The target is large ribosomal subunit protein bL21c.

Target sequence: MKYAIVEISGRQFWVETGKYYDFNRIPTKLGQEIILNRVLLVNNDGEVLVGKPYLDTVKIKGKVLEHRRGKKTIVYKMRPKKKTRKKQGHRQELTRILIEDITIK

Starting binder sequence: GADEEFEKLLIKEAKKAFREAKAAIAEMGDDDDEESRKERMMVFHTAFLRVYRRLYAKMSDKHHKLFQKLLRMYHKMIFGNQ

Predicted structure:
Amino acid sequence: MKYAIVEISGRQFWVETGKYYDFNRIPTKLGQEIILNRVLLVNNDGEVLVGKPYLDTVKIKGKVLEHRRGKKTIVYKMRPKKKTRKKQGHRQELTRILIEDITIK
Amino acid sequence: GADEEFEKLLIKEAKKAFREAKAAIAEMGDDDDEESRKERMMVFHTAFLRVYRRLYAKMSDKHHKLFQKLLRMYHKMIFGNQ
Repeated sequence: MKYAIVEISGRQFWVETGKYYDFNRIPTKLGQEIILNRVLLVNNDGEVLVGKPYLDTVKIKGKVLEHRRGKKTIVYKMRPKKKTRKKQGHRQELTRILIEDITIK
Repeated sequence: GADEEFEKLLIKEAKKAFREAKAAIAEMGDDDDEESRKERMMVFHTAFLRVYRRLYAKMSDKHHKLFQKLLRMYHKMIFGNQ
């Protein structure tokens, strides 16, 4: 099994070639190729390598598929009075990236 | 010396991360589908990466190699038969 764990905006994501994932919004154009540089570790058929803190020998290419919003969530504002307040709708801004290639040099 | 004390800390923290990950993984069940296996592996990696992030700034190259060896050892103990 070949996969990598990348860090994006302080969060960690499992990525594999040929699959797409939703990350916190990345300010890029649709269809644009990006490089994921913050690779924390890679597993290459049981051989696990850990970066210092990142693996500079691993290059991950992705393609921006779409910018989207996640599911609407309801956030209650809690005040010192502890009464139910106005409901707030909130949706995460996400960028869907297709992982095209994971190169281990 | 200080180097040996840090090695003892690494071994202790890696063992703690292993125990926490193993317990959390046991609560997730044994579903055999690919996505469930990946979720369990991610729990393991998150636990070990959390230890690494706390300590990496103080690690020498020797300490980093020890941490990687411990991670590989514990990974095999949980997942080596999958």

All structures here are predicted, and every judgment about binding is computed from their interfaces rather than measured.

## Variant 1: His64

Mutating the binder's histidine 64 to alanine is predicted to destabilize the complex. In the starting design, this helix 3 histidine hydrogen-bonds to the backbone of target Val50 and rests against target Lys52. A methyl group cannot supply that bond, which may explain the loss, although the variant cannot be placed reliably on the target.

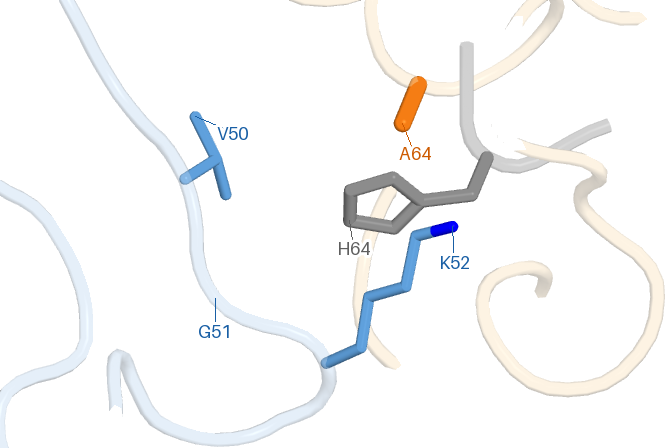
Histidine 64 to alanine, with the old side chain gray, the new one orange, and target Val50, Gly51 and Lys52 blue. Throughout, dashed lines are the polar contacts of just the one model drawn; only those that persist from model to model count as bonds in the text.

## Variant 2: Lys38, Leu49 and His75

With lysine 38 to glutamine, leucine 49 to glycine and histidine 75 to aspartate, the starting binder is predicted to bind far worse. Originally, binder Lys38 pairs with target Glu16, and binder Leu49 touches target Leu40. The new binding mode is uncertain. Glycine could both remove packing and loosen helix 2, but its share of the damage is not isolated.

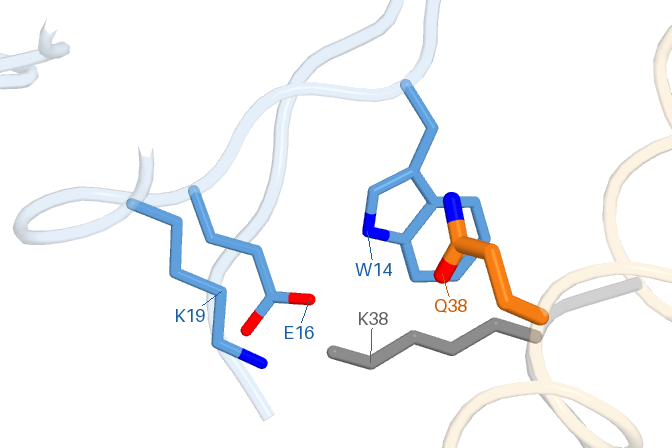
Lysine 38 to glutamine, superimposed on the earlier pose, near target Trp14, Glu16 and Lys19.

## Variant 3: Glu34, Lys38 and Tyr52

Combining glutamate 34 to alanine, lysine 38 to histidine and tyrosine 52 to phenylalanine is predicted to be harmful. These helix 2 residues originally provide salt bridges to target Lys19 and Glu16 and a hydrogen bond to the backbone of target Gly51, respectively. All these interactions are at risk, but no dependable model shows which matters.

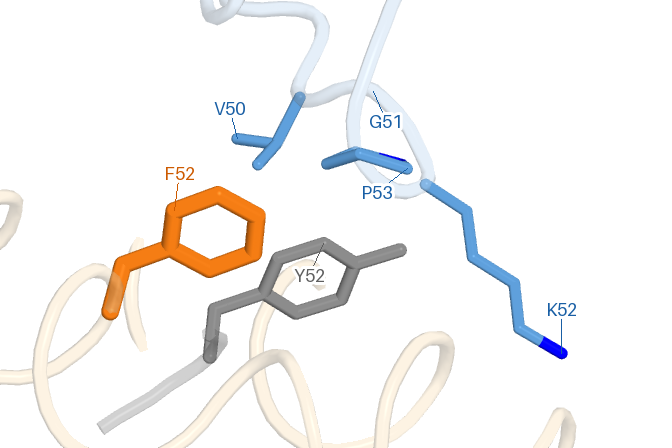
Tyrosine 52 to phenylalanine beside target Val50, Gly51, Lys52 and Pro53.

## Variant 4: His64

Changing binder histidine 64 to aspartate is predicted to destabilize the complex severely. An acid might seem a good partner for the nearby target Lys52, but aspartate cannot donate a hydrogen bond and may repel the target's backbone carbonyl oxygens. This remains an inference, since the variant's position is unresolved.

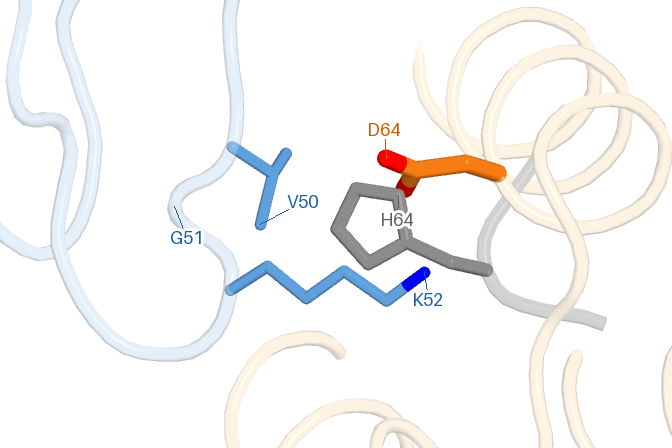
Histidine 64 to aspartate beside target Val50, Gly51 and Lys52.

## Variant 5: Met41

The binder is predicted to bind worse on mutation of methionine 41 to tryptophan. The flexible methionine in helix 2 lies against target Met1 and Trp14. A rigid double ring may fit that space poorly, though the model is too uncertain to establish a clash.

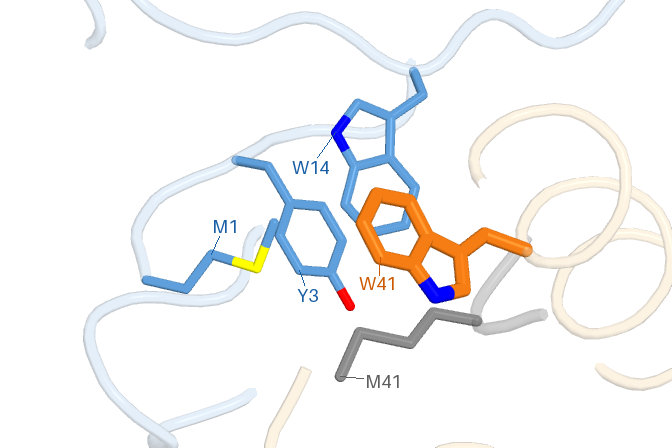
Methionine 41 to tryptophan among target Met1, Tyr3 and Trp14.

## Variant 6: Lys38

On its own, lysine 38 to glutamine is predicted to be harmful. The binder's glutamine still lies against target Trp14, but a neutral hydrogen bond replaces the salt bridge to target Glu16. Because the packing survives, the comparison suggests that the positive charge itself is valuable.

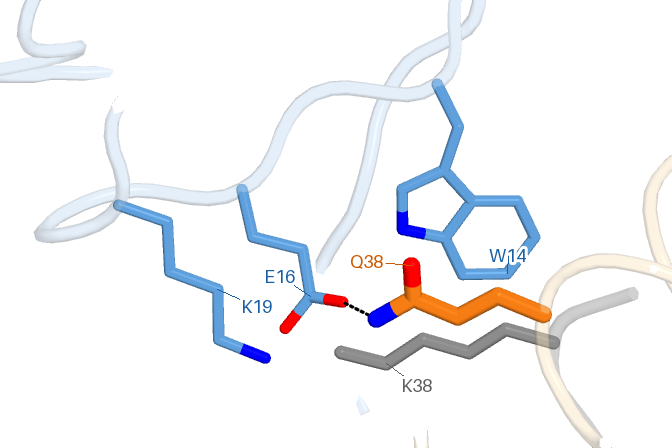
Lysine 38 to glutamine with target Trp14, Glu16 and Lys19.

## Variant 7: Lys38, Asp61 and Leu71

Together, lysine 38 to valine, aspartate 61 to tyrosine and leucine 71 to isoleucine are predicted to destabilize the complex. The binder gives up the charges that pair with target Glu16 and Lys52, and reshapes a side chain touching target Val48. Lost salt bridges are a plausible cause, but the new contacts cannot be assigned.

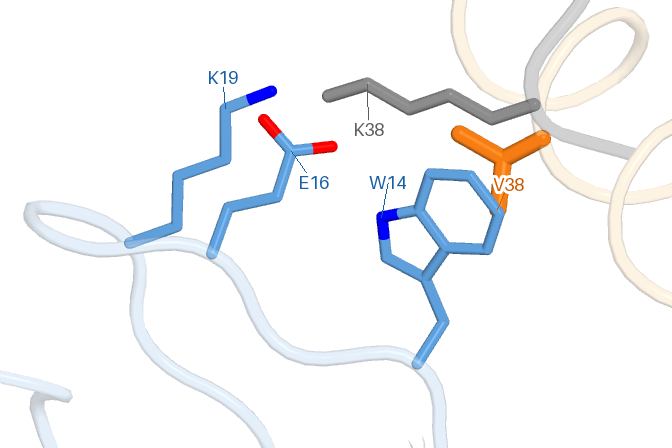
Lysine 38 to valine with target Trp14, Glu16 and Lys19.

## Variant 8: Arg53

Mutating arginine 53 to tyrosine, in helix 2, gives a binder predicted to bind worse. Arginine forms a salt bridge with target Glu7, whereas tyrosine leans against target Leu40. The added hydrophobic contact apparently fails to repay the loss of the charge pair.

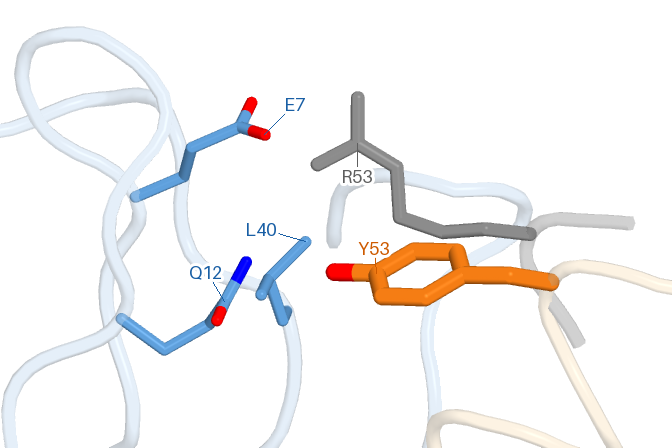
Arginine 53 to tyrosine near target Glu7, Gln12 and Leu40.

## Variant 9: Glu34, Tyr56 and Gln68

The combination of glutamate 34 to lysine, tyrosine 56 to isoleucine and glutamine 68 to isoleucine is predicted to be harmful. It reverses the charge facing target Lys19, removes a ring that contacts target Pro53, and deletes an amide bonded to the backbone of target Val50. Any of these could contribute, and no trustworthy pose emerges.

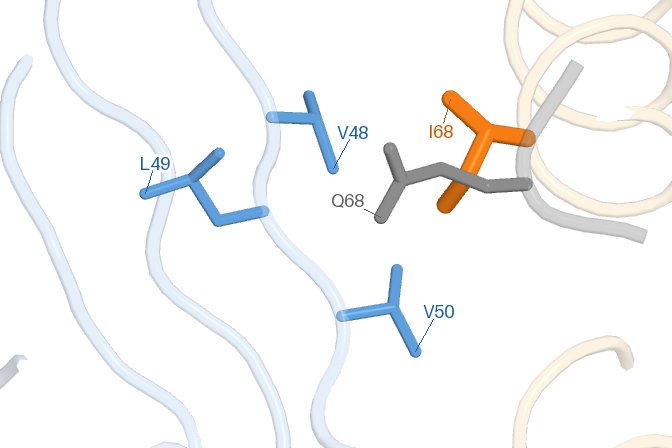
Glutamine 68 to isoleucine alongside target Val48, Leu49 and Val50.

## Variant 10: Arg53

Changing binder arginine 53 to histidine is predicted to destabilize the complex. Histidine is shorter and mostly neutral, so it probably cannot maintain the salt bridge to target Glu7. The geometry is uncertain, but this reading agrees with the tyrosine result.

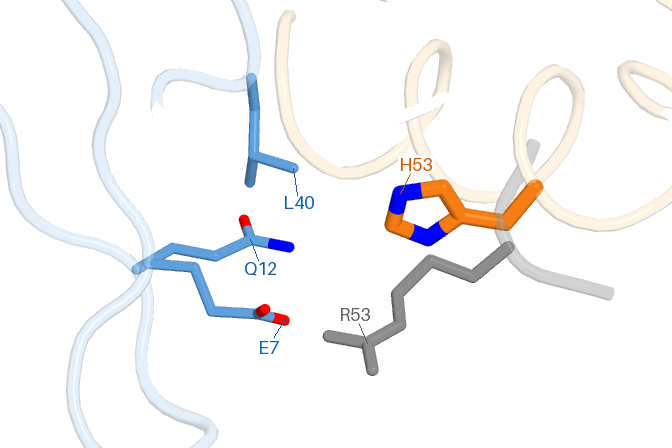
Arginine 53 to histidine near target Glu7, Gln12 and Leu40.

## Variant 11: Lys38

A binder carrying lysine 38 to tyrosine is predicted to bind much worse. An aromatic ring might seem suited to target Trp14, yet tyrosine, like glutamine, offers no charge to target Glu16. Its bulk may add a further penalty, although there is no reliable structure to confirm this.

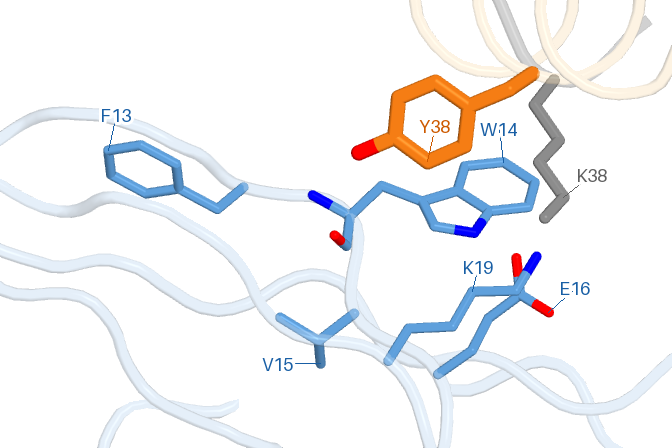
Lysine 38 to tyrosine, superimposed on the earlier pose, near target Trp14, Glu16 and Lys19.

## Variant 12: Met41, Arg53 and Leu71

Methionine 41 to phenylalanine, arginine 53 to glutamate and leucine 71 to methionine are jointly predicted to be harmful. Binder Glu53 could repel target Glu7, while the other mutations may disturb packing against target Trp14 and Val48. The model leaves these possibilities unsettled. The starting sequence remains the best design so far.

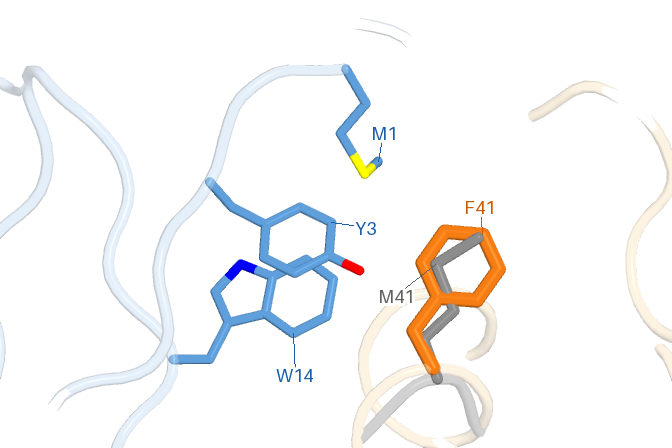
Methionine 41 to phenylalanine among target Met1, Tyr3 and Trp14.

## Variant 13: His75

Mutating histidine 75 to phenylalanine, in helix 3, is predicted to stabilize the complex greatly. Both rings only graze target Tyr3 and Asn43, so their direct contacts do not explain the size of the gain. Elsewhere, binder Leu49 now reaches target Ile5, suggesting that the less polar ring lets the helices settle differently. This variant becomes the best design so far.

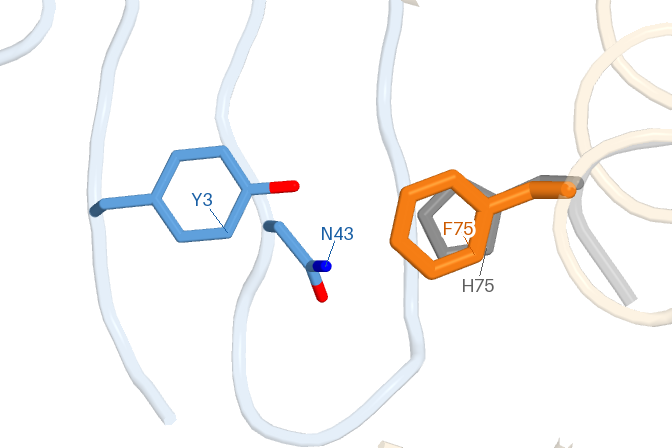
Histidine 75 to phenylalanine near target Tyr3 and Asn43.

## Variant 14: His64

In the Phe75 binder, histidine 64 to tyrosine is predicted to be very harmful. Histidine here hydrogen-bonds to the backbones of target Val50 and Gly51. Tyrosine keeps the Val50 bond and adds packing against that residue, but loses the Gly51 bond. Its more distant donor group may suit this stretch of backbone poorly, and histidine is retained.

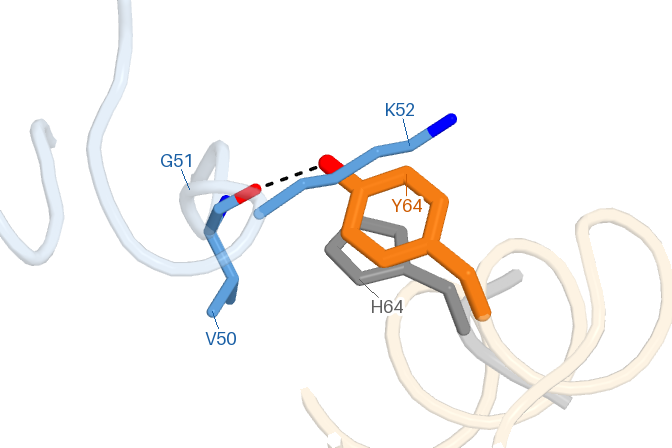
Histidine 64 to tyrosine beside target Val50, Gly51 and Lys52.

## Variant 15: Tyr56, Leu71 and Arg72

With tyrosine 56 to valine, leucine 71 to valine and arginine 72 to glutamine, the binder is predicted to bind better. Binder Gln72 keeps the backbone hydrogen bond to target Val48 and adds one to Gly46. Binder position 71 shifts its packing from target Val48 to Val50, while position 56 loses touch with target Pro53.

Binder His45, Leu49 and Phe67 also gain contacts with target Val48, Leu41 and Val50, respectively, though binder Leu49 leaves target Ile5. Smaller side chains may permit a closer fit, but no single mutation can be credited. All three join Phe75 in the best design so far.

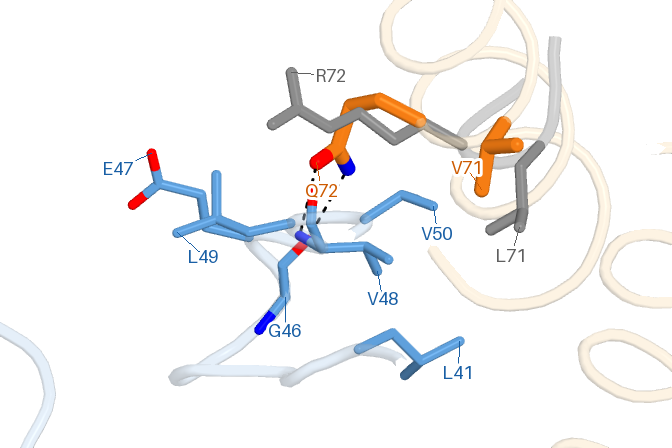
Arginine 72 to glutamine and leucine 71 to valine, with target Leu41 and Gly46 through Val50.

## Variant 16: Tyr52, Phe67 and Gln72

Adding tyrosine 52 to phenylalanine, phenylalanine 67 to isoleucine and glutamine 72 to leucine is predicted to destabilize the complex markedly. Hydrogen bonds to the target backbone at Gly51, Gly46 and Val48 disappear. Binder Phe52 now touches target Val50, but binder Ile67 has no lasting contact, and several packing contacts elsewhere are lost. The combined losses probably outweigh the gains, and the mutations are discarded.

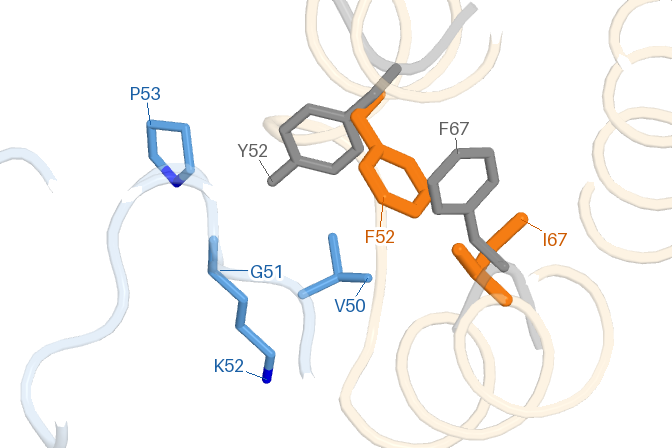
Tyrosine 52 to phenylalanine and phenylalanine 67 to isoleucine, with target Val50 through Pro53.

## Variant 17: Tyr52

The single mutation tyrosine 52 to leucine is predicted to be helpful. Leucine gives up the hydrogen bond to target Gly51 but stays against Pro53. Binder Val56 now reaches target Lys52 and Pro53, although binder Leu49 parts from target Leu41. The smaller side chain may let helix 2 approach the target loop, and the tyrosine's bond appears dispensable here. Leu52 is carried into the best design so far.

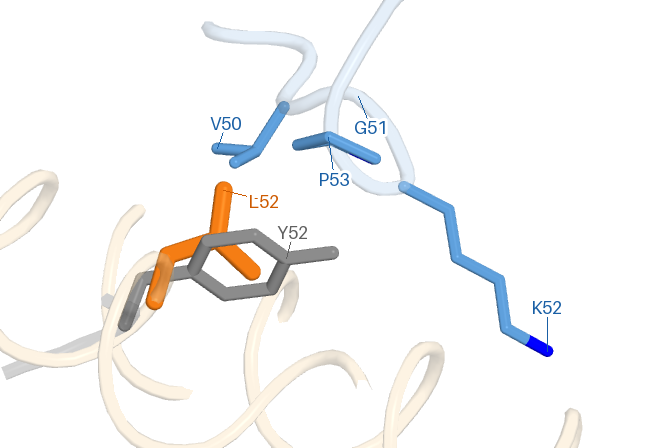
Tyrosine 52 to leucine beside target Val50, Gly51, Lys52 and Pro53.

## Variant 18: Val71

Changing binder valine 71 to threonine is predicted to be harmless, with no clear gain. Both side chains branch at the beta carbon and sit against target Val50, so their similar shape seems sufficient despite the added hydroxyl. Valine stays.

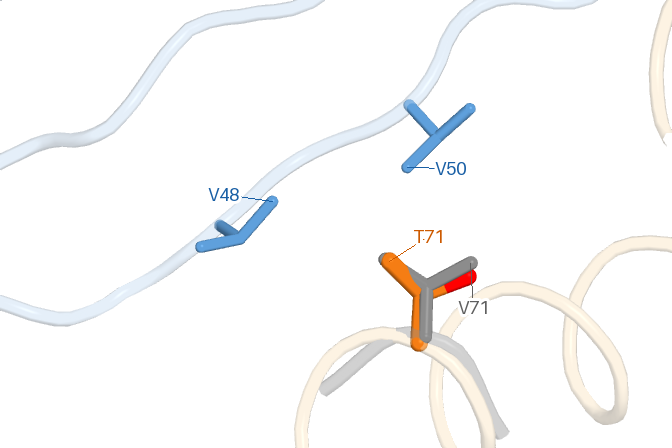
Valine 71 to threonine near target Val48 and Val50.

## Variant 19: His64

Mutating binder histidine 64 to tryptophan is predicted to leave binding about the same. Tryptophan preserves the backbone hydrogen bonds to target Val50 and Gly51, and a few new contacts elsewhere bring no net benefit. Like histidine, it has a ring NH donor, which alanine, aspartate and tyrosine lack. That may explain why it is tolerated, but the mutation is not kept.

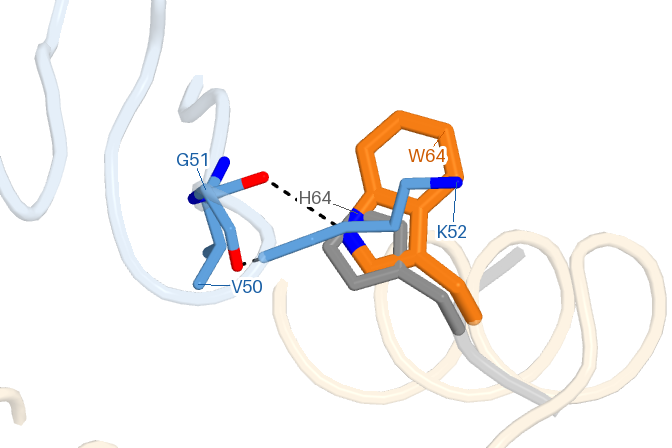
Histidine 64 to tryptophan beside target Val50, Gly51 and Lys52.

## The resulting design

Variant 17 is the best design overall and is predicted to bind far better than the start. It carries tyrosine 52 to leucine, tyrosine 56 to valine, leucine 71 to valine, arginine 72 to glutamine and histidine 75 to phenylalanine.

Final binder sequence: GADEEFEKLLIKEAKKAFREAKAAIAEMGDDDDEESRKERMMVFHTAFLRVLRRLVAKMSDKHHKLFQKLVQMYFKMIFGNQ

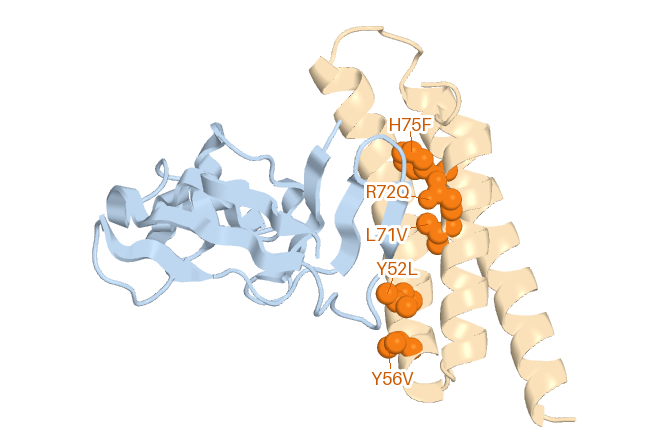
The final complex, with the target pale blue, the binder pale orange, and side chains that differ from the start as orange spheres.

On helix 2, the predictions favor a largely nonpolar face against the target's strands. Binder Met41, Met42, His45 and Leu49 cover target Tyr3, Ile5, Trp14, Leu40 and Leu41, with the histidine also hydrogen-bonding to Tyr3. Modest aliphatic side chains at binder positions 52 and 56 suit the target's Pro53 loop. Binder Lys38 and Asp61 supply charges complementary to target Glu16 and Lys52. Binder Arg53 is also favored over the replacements tried, although its salt bridge is absent from the final model.

On helix 3, the predictions favor side chains that hydrogen-bond to the target backbone between Gly46 and Gly51: histidine or tryptophan at binder position 64, and glutamine at 68 and 72. A small branched residue at 71 fits target Val50. Phenylalanine at 75, which ends up against target Val48, gives the clearest predicted gain from a single mutation.

The predictions argue against removing the binder's positive charge at 38, placing a bulky ring at 41, or losing the ring NH at 64. Less certainly, because those mutations come only in combinations, they also disfavor glycine at 49 and nonpolar replacements for the glutamines at 68 and 72.